The target is 2-C-methyl-D-erythritol 2,4-cyclodiphosphate synthase from Brachyspira hyodysenteriae.

Target sequence: MRIGYGYDSHAFAENRKLILSGIEIPYELGLKGHSDADAVIHALIDSILGALALGDIGSHFPDNDSKYKGISSIVLLEKTVSIMEEKNYEISNTDITIILEKPKLRNYIDTMRENLSKILKTDIENVSIKAKTNEKMDSIGRGEGIAVHCVSLLKKTK

Starting minibinder sequence: NSRLRRLQRASMRLIRRYLRLAKRLVKSGTKRQLRRLVRQARRAQKRAMKLKMGKGSILAAHVMDMAQDRIREKEREGGGDDDDQ

Predicted starting complex, target first:
């Protein structure tokens, strides 16, 4: 068994789509970044790489590498799953907390869990996603961005 | 061609009808009508997920979001605004 932790944060920006867990959430703002800025997938990638002691998303998928320009975070997660499989590990479970004031994510949680579980090749029961506000405290509480925390437990494949 | 595809198309047509209803009810609907729509859309979302309809599931979630936002807006006229999820 190996445990990994990932964290990612992104500021909101105009004229961007809000992509979380590989699905588009209807909202007036999206997340600023070089990629689709999927903070959930980025934190998840970091948790998996962290559990394997393989560094972080930036060391594996550098922003300045033209091979990854414009690439979907789903594709990066798929590549990360391949790395995990090559090391003879699979997801045991993962637990994700998304901190944002708006939009409300409640009605998208199960769709997000289903999408991630499919990519991770695990049962939806092994993927937990929670959303909460920052109680109007600091920049996230002012609605200026989001933060994501992810913990993943990996188990050896036999 | 398959039974699955027929069910998916029927499910999507239903969800699109709920979206049109949401657009009307956010303008002139009561809280009771909006709550009923949320329950209907939630059932449609669960069916869409069972039918492996990613786009349908997202659209049903959007219907619920629209209706719930309007319900909360009506409730805020009574003075509170505490909400997280």
């Amino acid at each position: 068994m190996r445990i990994g932790y990932g964290y990612d944060s992104h500021a909101f920006a105009e004229n961007r789509k809000l992509i979380l867990s590989g699905i588009e959430i209807p909202y007036e703002l999206g997340l600023k970044g070089h990629s689709d800025a999927d903070a959930v997938i980025h934190a998840l990638i970091d948790s998996i790489l962290g559990a394997l002691a393989l560094g972080d998303i930036g060391s594996h998928f550098p922003d300045n590498d033209s091979k990854y320009k414009g690439i979907s975070s789903i594709v990066l997660l798929e590549k990360t799953v391949s790395i995990m499989e090559e090391k003879n590990y699979e997801i045991s479970n993962t637990d994700i907390t998304i901190i944002l004031e708006k939009p409300k994510l409640r009605n998208y949680i199960d769709t997000m869990r289903e999408n991630l579980s499919k990519i991770l090749k695990t049962d939806i029961e092994n993927v937990s996603i929670k959303a909460k506000t920052n109680e109007k405290m600091d920049s996230i509480g002012r609605g200026e961005g989001i933060a994501v925390h992810c913990v993943s437990l990996l188990k050896k494949t036999k | 061609n398959s039974r699955l595809r027929r069910l998916q198309r029927a499910s999507m047509r239903l969800i699109r009808r709920y979206l049109r209803l949401a657009k009307r009810l956010v303008k002139s609907g009561t809280k009771r009508q909006l709550r009923r729509l949320v329950r209907q859309a939630r059932r449609a979302q669960k069916r869409a997920m069972k039918l492996k309809m990613g786009k349908g599931s997202i659209l049903a979630a959007h219907v619920m979001d629209m209706a719930q936002d309007r319900i909360r807006e009506k409730e805020r006229e009574g003075g509170g605004d505490d909400d997280d999820q």

All structures and binding effects described here, however plausible, are computed predictions rather than measurements.

## Trial 1: Leucine at 61

With the starting design as the template, mutating alanine 61 to leucine is predicted to make binding far weaker. Ala61, on the binder's third helix, rests against the target's Asn107 and Tyr108. With leucine there, the binder has no reliable placement, which suggests that a space suited to a methyl group cannot take a branched chain.

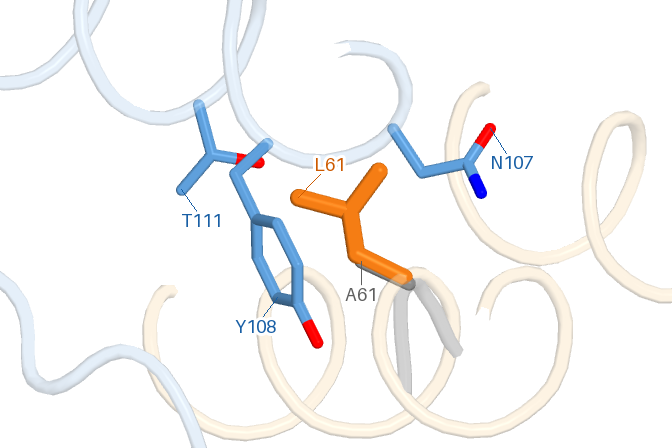
Alanine 61 (gray) to leucine (orange), laid onto the template's pose, with target Asn107, Tyr108 and Thr111 in blue. Each close-up shows one of several predicted models, with close polar atoms joined by dashes; only those that persist from model to model count as bonds in the text.

## Trial 2: Phenylalanine at 61

Changing alanine 61 to phenylalanine is computed to be highly unfavorable. The snug contact with target Asn107 and Tyr108 gives way to an uncertain binding arrangement. A rigid aromatic ring probably holds the binder's helix too far from the target.

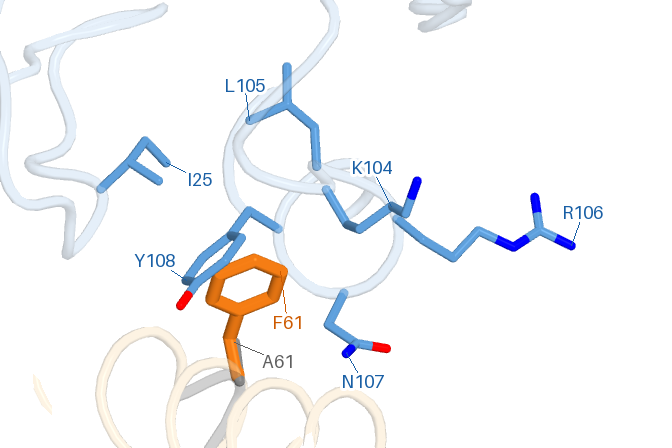
Alanine 61 to phenylalanine, laid onto the template's pose, with target residues including Lys104, Asn107 and Tyr108.

## Trial 3: Alanine at 65

Predicted affinity is much lower after mutating aspartate 65 to alanine. Asp65, one turn along helix 3 from Ala61, only grazes target Lys104, Asn107 and Tyr108, yet the variant cannot be placed with confidence. Such light contacts do not explain so large a loss, though a polar group may be needed among these polar neighbors.

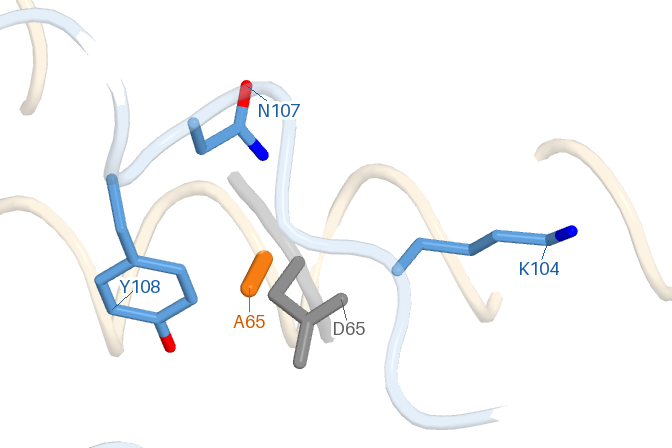
Aspartate 65 to alanine, beside target Lys104, Asn107 and Tyr108.

## Trial 4: Glutamate at 72

The mutation of arginine 72 to glutamate, further along helix 3, is expected to enhance affinity. Arg72 lies against target Lys104, putting two positive charges together. Glu72 instead forms salt bridges with target Lys104 and Arg106, and the binder's Gln68 gains packing and a hydrogen bond with that arginine. Turning repulsion into attraction is the likely benefit, and this variant becomes the template.

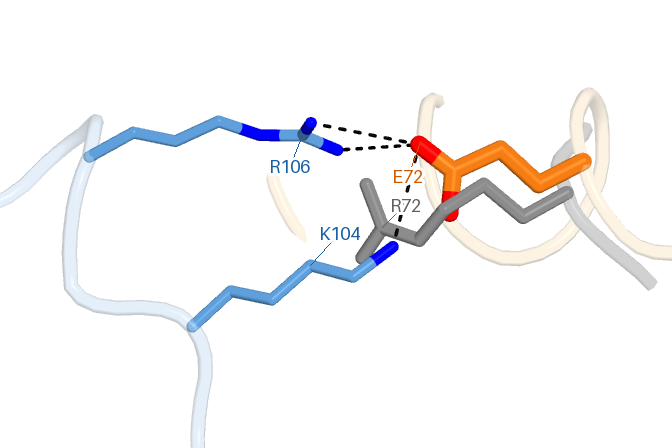
Arginine 72 to glutamate, with target Lys104 and Arg106.

## Trial 5: Isoleucine at 45

On helix 2, changing glutamine 45 to isoleucine leaves predicted affinity about the same. Gln45 hydrogen-bonds to the backbone of target Asn107, whereas Ile45 meets target Pro26 in a shifted pose. The binder's Arg42 takes over the backbone bond, its Met49 moves from target Asp110 and Glu114 to Glu24 and Pro26, and its Ser57 loses a hydrogen bond to target Thr111. Gains and losses appear to cancel, and the template keeps Gln45.

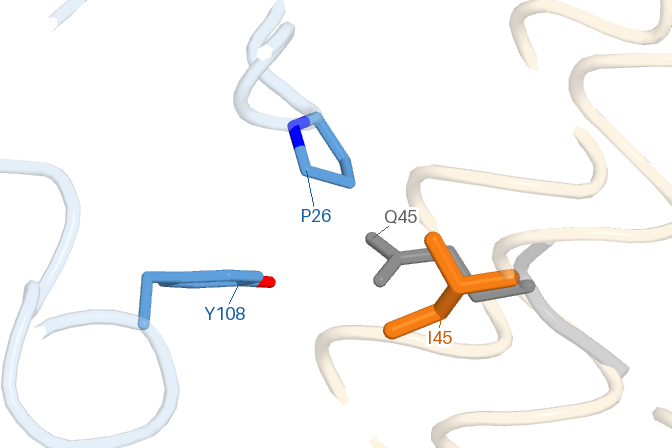
Glutamine 45 to isoleucine, with the template laid onto the new pose, near target Pro26 and Tyr108.

## Trial 6: Phenylalanine at 45

With glutamine 45 mutated to phenylalanine, the design is predicted to bind far more weakly. No dependable pose replaces the one in which Gln45 bonds to the backbone of target Asn107. Since isoleucine is tolerated, the ring's size or shape is a likelier cause than the missing amide.

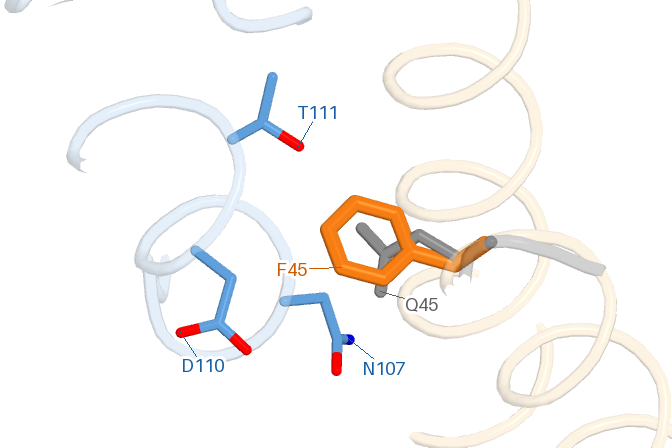
Glutamine 45 to phenylalanine, laid onto the template's pose, with target Asn107, Asp110 and Thr111.

## Trial 7: Histidine at 65

Mutating aspartate 65 to histidine is expected to reduce affinity. In the current template, Asp65 hydrogen-bonds to target Asn107 and Tyr108 and lies against the tyrosine. His65 keeps only the packing, and the binder's Ala61 loses touch with target Asn107. New hydrogen bonds from binder Gln45 to target Thr111 and from binder His62 to target Tyr108 do not compensate. The ring seems unable to place its polar atoms where the smaller side chain does.

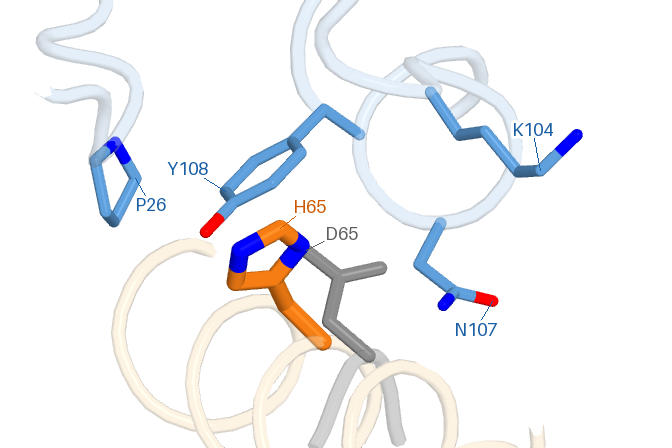
Aspartate 65 to histidine, with target Pro26, Lys104, Asn107 and Tyr108.

## Trial 8: Isoleucine at 61

Predicted affinity falls sharply on changing alanine 61 to isoleucine. Where Ala61 tucks against target Asn107 and Tyr108, Ile61 yields no trustworthy complex. Isoleucine branches right beside the backbone, so crowding is again the probable cause, as with leucine and phenylalanine.

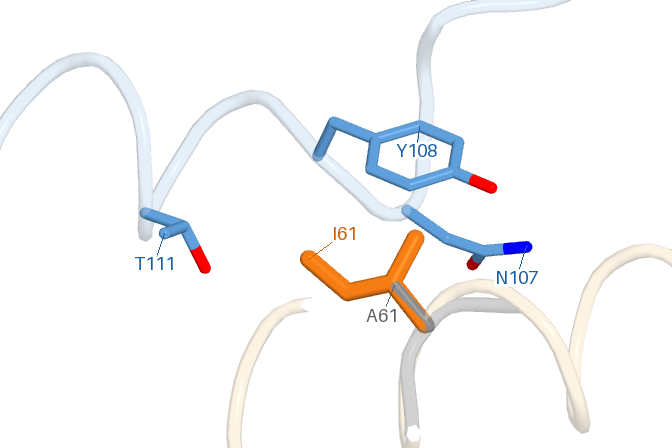
Alanine 61 to isoleucine, laid onto the template's pose, with target Asn107, Tyr108 and Thr111.

## Trial 9: Serine at 68

Shortening glutamine 68 to serine is computed to be unfavorable. From helix 3, Gln68 hydrogen-bonds to target Arg106 and Asn107 and leans on the arginine. Ser68 makes no lasting contact with the target, presumably because its hydroxyl cannot span the gap. A salt bridge appears between binder Lys52 and target Glu114, but does not make up the difference.

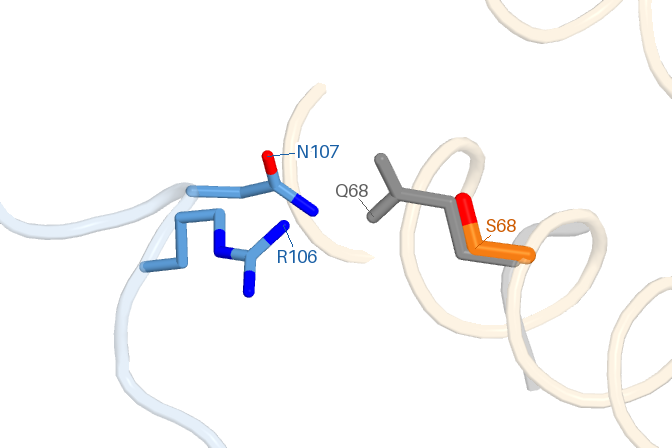
Glutamine 68 to serine, with target Arg106 and Asn107.

## Trial 10: Histidine at 58

The mutation of isoleucine 58 to histidine is expected to reduce affinity greatly. Ile58, on helix 3, makes hydrophobic contact with target Ile23 and Tyr108, while the histidine variant has no well-defined position on the target. A flat, polar ring is probably a poor match for this nonpolar patch.

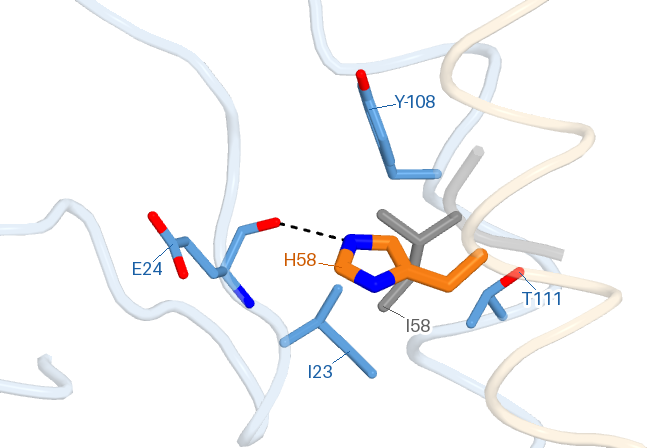
Isoleucine 58 to histidine, with target Ile23, Glu24, Tyr108 and Thr111.

## Trial 11: Asparagine at 65

Changing aspartate 65 to asparagine gives a design predicted to bind more tightly. Asn65 keeps the hydrogen bond to target Asn107, gives up the contacts with Tyr108 and adds a bond to the backbone of Lys104. The amide is about the size of the carboxylate but can donate hydrogen bonds as well as accept them, which may explain the gain. Although binder Gln68 and Glu72 lose their contacts with target Arg106, this variant becomes the template, carrying Asn65 and Glu72.

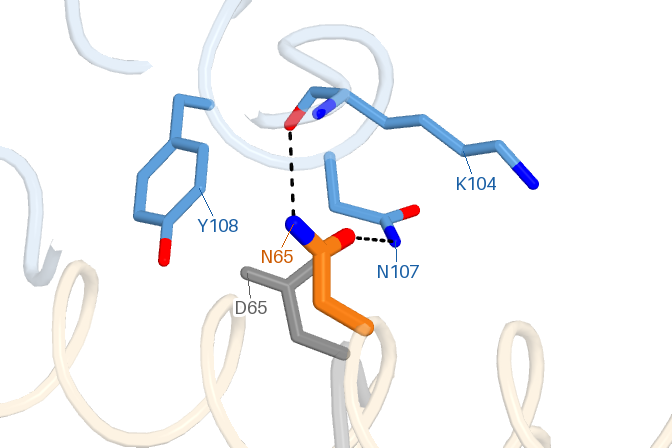
Aspartate 65 to asparagine, with target Lys104, Asn107 and Tyr108.

## Trial 12: Tryptophan at 64

Predicted affinity is far lower when helix 3 carries the mutation of methionine 64 to tryptophan. Met64 lies against target Asn107, and with Trp64 the binder finds no convincing fit. A flexible methionine can likely bend around the asparagine in a way that a broad, rigid indole cannot.

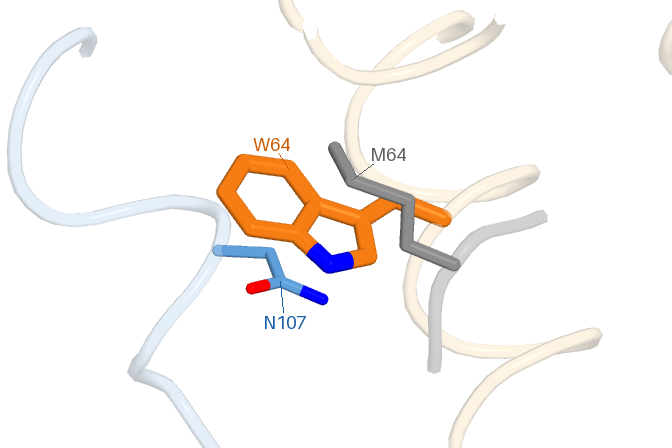
Methionine 64 to tryptophan, beside target Asn107.

## Trial 13: Leucine at 45

Mutating glutamine 45 to leucine is computed to be roughly neutral. The hydrogen bond to the backbone of target Asn107 gives way to glancing contacts with Asn107 and Thr111, and binder Ser57 loses its bond to that threonine. As with isoleucine, the glutamine's bond appears dispensable. With nothing gained, the template is unchanged.

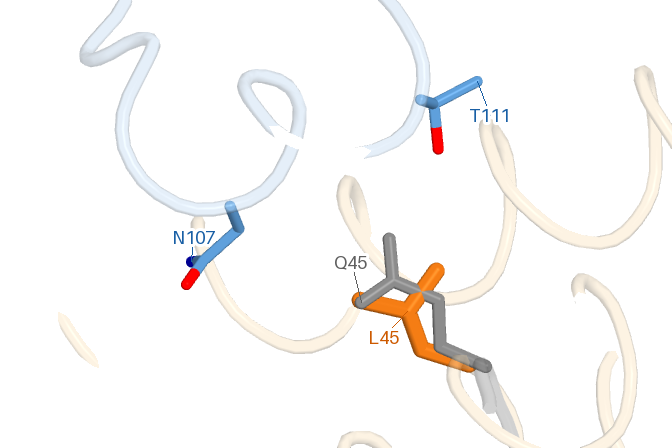
Glutamine 45 to leucine, with target Asn107 and Thr111.

## Trial 14: Glycine at 61

Trimming alanine 61 to glycine makes little difference to predicted affinity. Gly61 only brushes target Asn107 and Tyr108, but binder Ser57 and Ile58 now press against target Thr111, and binder Asn65 gains a hydrogen bond to target Tyr108. These contacts may offset the missing methyl group, in keeping with a site that mainly requires a small residue. The template retains Ala61.

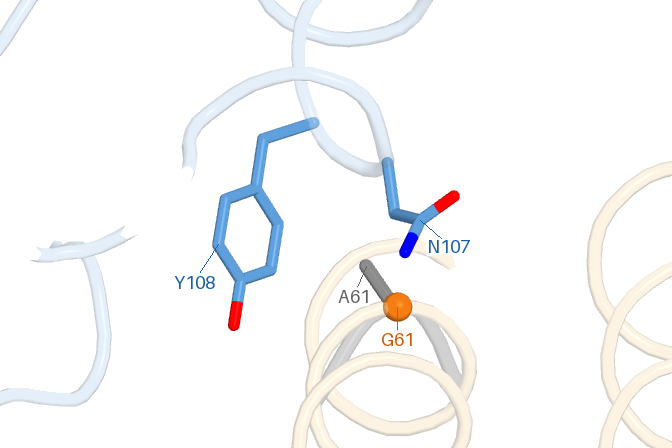
Alanine 61 to glycine, with target Asn107 and Tyr108.

## Trial 15: Glutamine at 54

Predicted affinity is higher after mutating glycine 54 to glutamine, early in helix 3. Gly54 has no side chain and no persistent contact with the target. Gln54 reaches across to lie against target Ile23 and hydrogen-bond to Asn115. Its methylene groups and amide tip seem to suit this mixed surface, extending the interface. Gln54 joins Asn65 and Glu72 in the template.

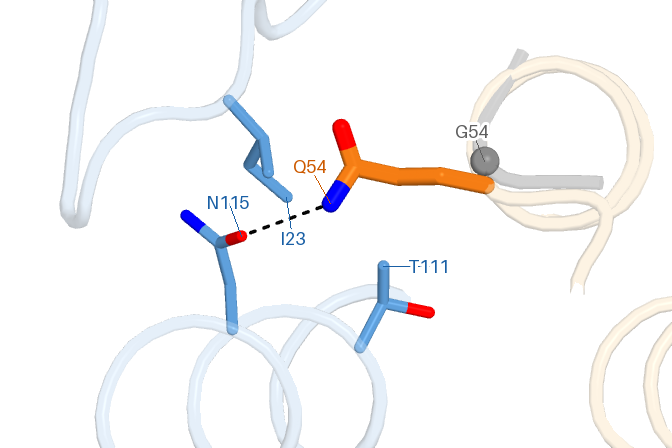
Glycine 54 to glutamine, with target Ile23, Thr111 and Asn115.

## Trial 16: Methionine at 58

Changing isoleucine 58 to methionine is computed to be strongly unfavorable. In this template Ile58 sits against target Ile23, Pro26 and Tyr108. Met58 still touches Ile23 and Tyr108, and trades Pro26 for target Ile25 and Thr111. The contacts do not account for so large a drop, though isoleucine's compact, less flexible shape may matter. The mutation is not kept.

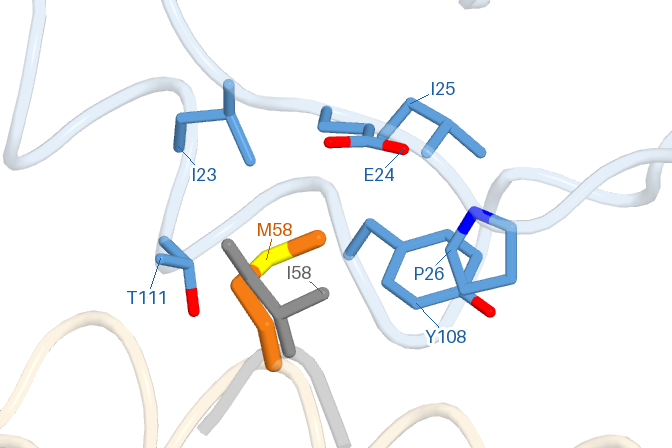
Isoleucine 58 to methionine, with target Ile23, Glu24, Ile25, Pro26, Tyr108 and Thr111.

## The final design

The best design of the series combines glycine 54 to glutamine, aspartate 65 to asparagine and arginine 72 to glutamate. It is predicted to bind far more tightly than the starting design, and its interface is modelled with confidence.

Final sequence: NSRLRRLQRASMRLIRRYLRLAKRLVKSGTKRQLRRLVRQARRAQKRAMKLKMQKGSILAAHVMNMAQDRIEEKEREGGGDDDDQ

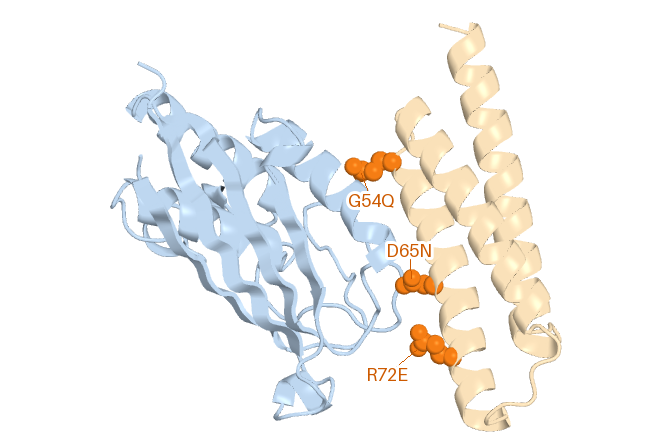
The final complex, with the target in pale blue, the binder in pale orange and the binder's Gln54, Asn65 and Glu72 side chains as orange spheres.

## What this target wants from a binder

The predictions favor an interface carried mainly by the binder's third helix, laid closely against target Asn107 and Tyr108 and the neighboring loops. At its center, binder position 61 needs a very small residue, alanine or glycine. On either side, isoleucine is preferred at 58, against target Ile23, Pro26 and Tyr108, and flexible methionine suits 64, against target Asn107.

Around this center, the predictions favor polar side chains of matching reach and charge. Glutamine at binder position 54 extends to target Ile23 and Asn115, and glutamine at 68 reaches target Asn107. Position 65 calls for a compact hydrogen-bonding group, with asparagine ahead of aspartate. Glutamate at 72 joins the binder's Asp69 in pairing with target Lys104. Helix 2 adds Met49 against target Asp110 and Glu114, and its position 45 is more permissive, accepting glutamine, isoleucine or leucine about equally.

The largest predicted losses, and so the main things to avoid in the binder, come from added bulk at 61, phenylalanine at 45, tryptophan at 64, histidine or methionine at 58, and alanine at 65. The predictions also disfavor histidine at 65, a short serine at 68, and arginine at 72, where it faces the target's own positive charge.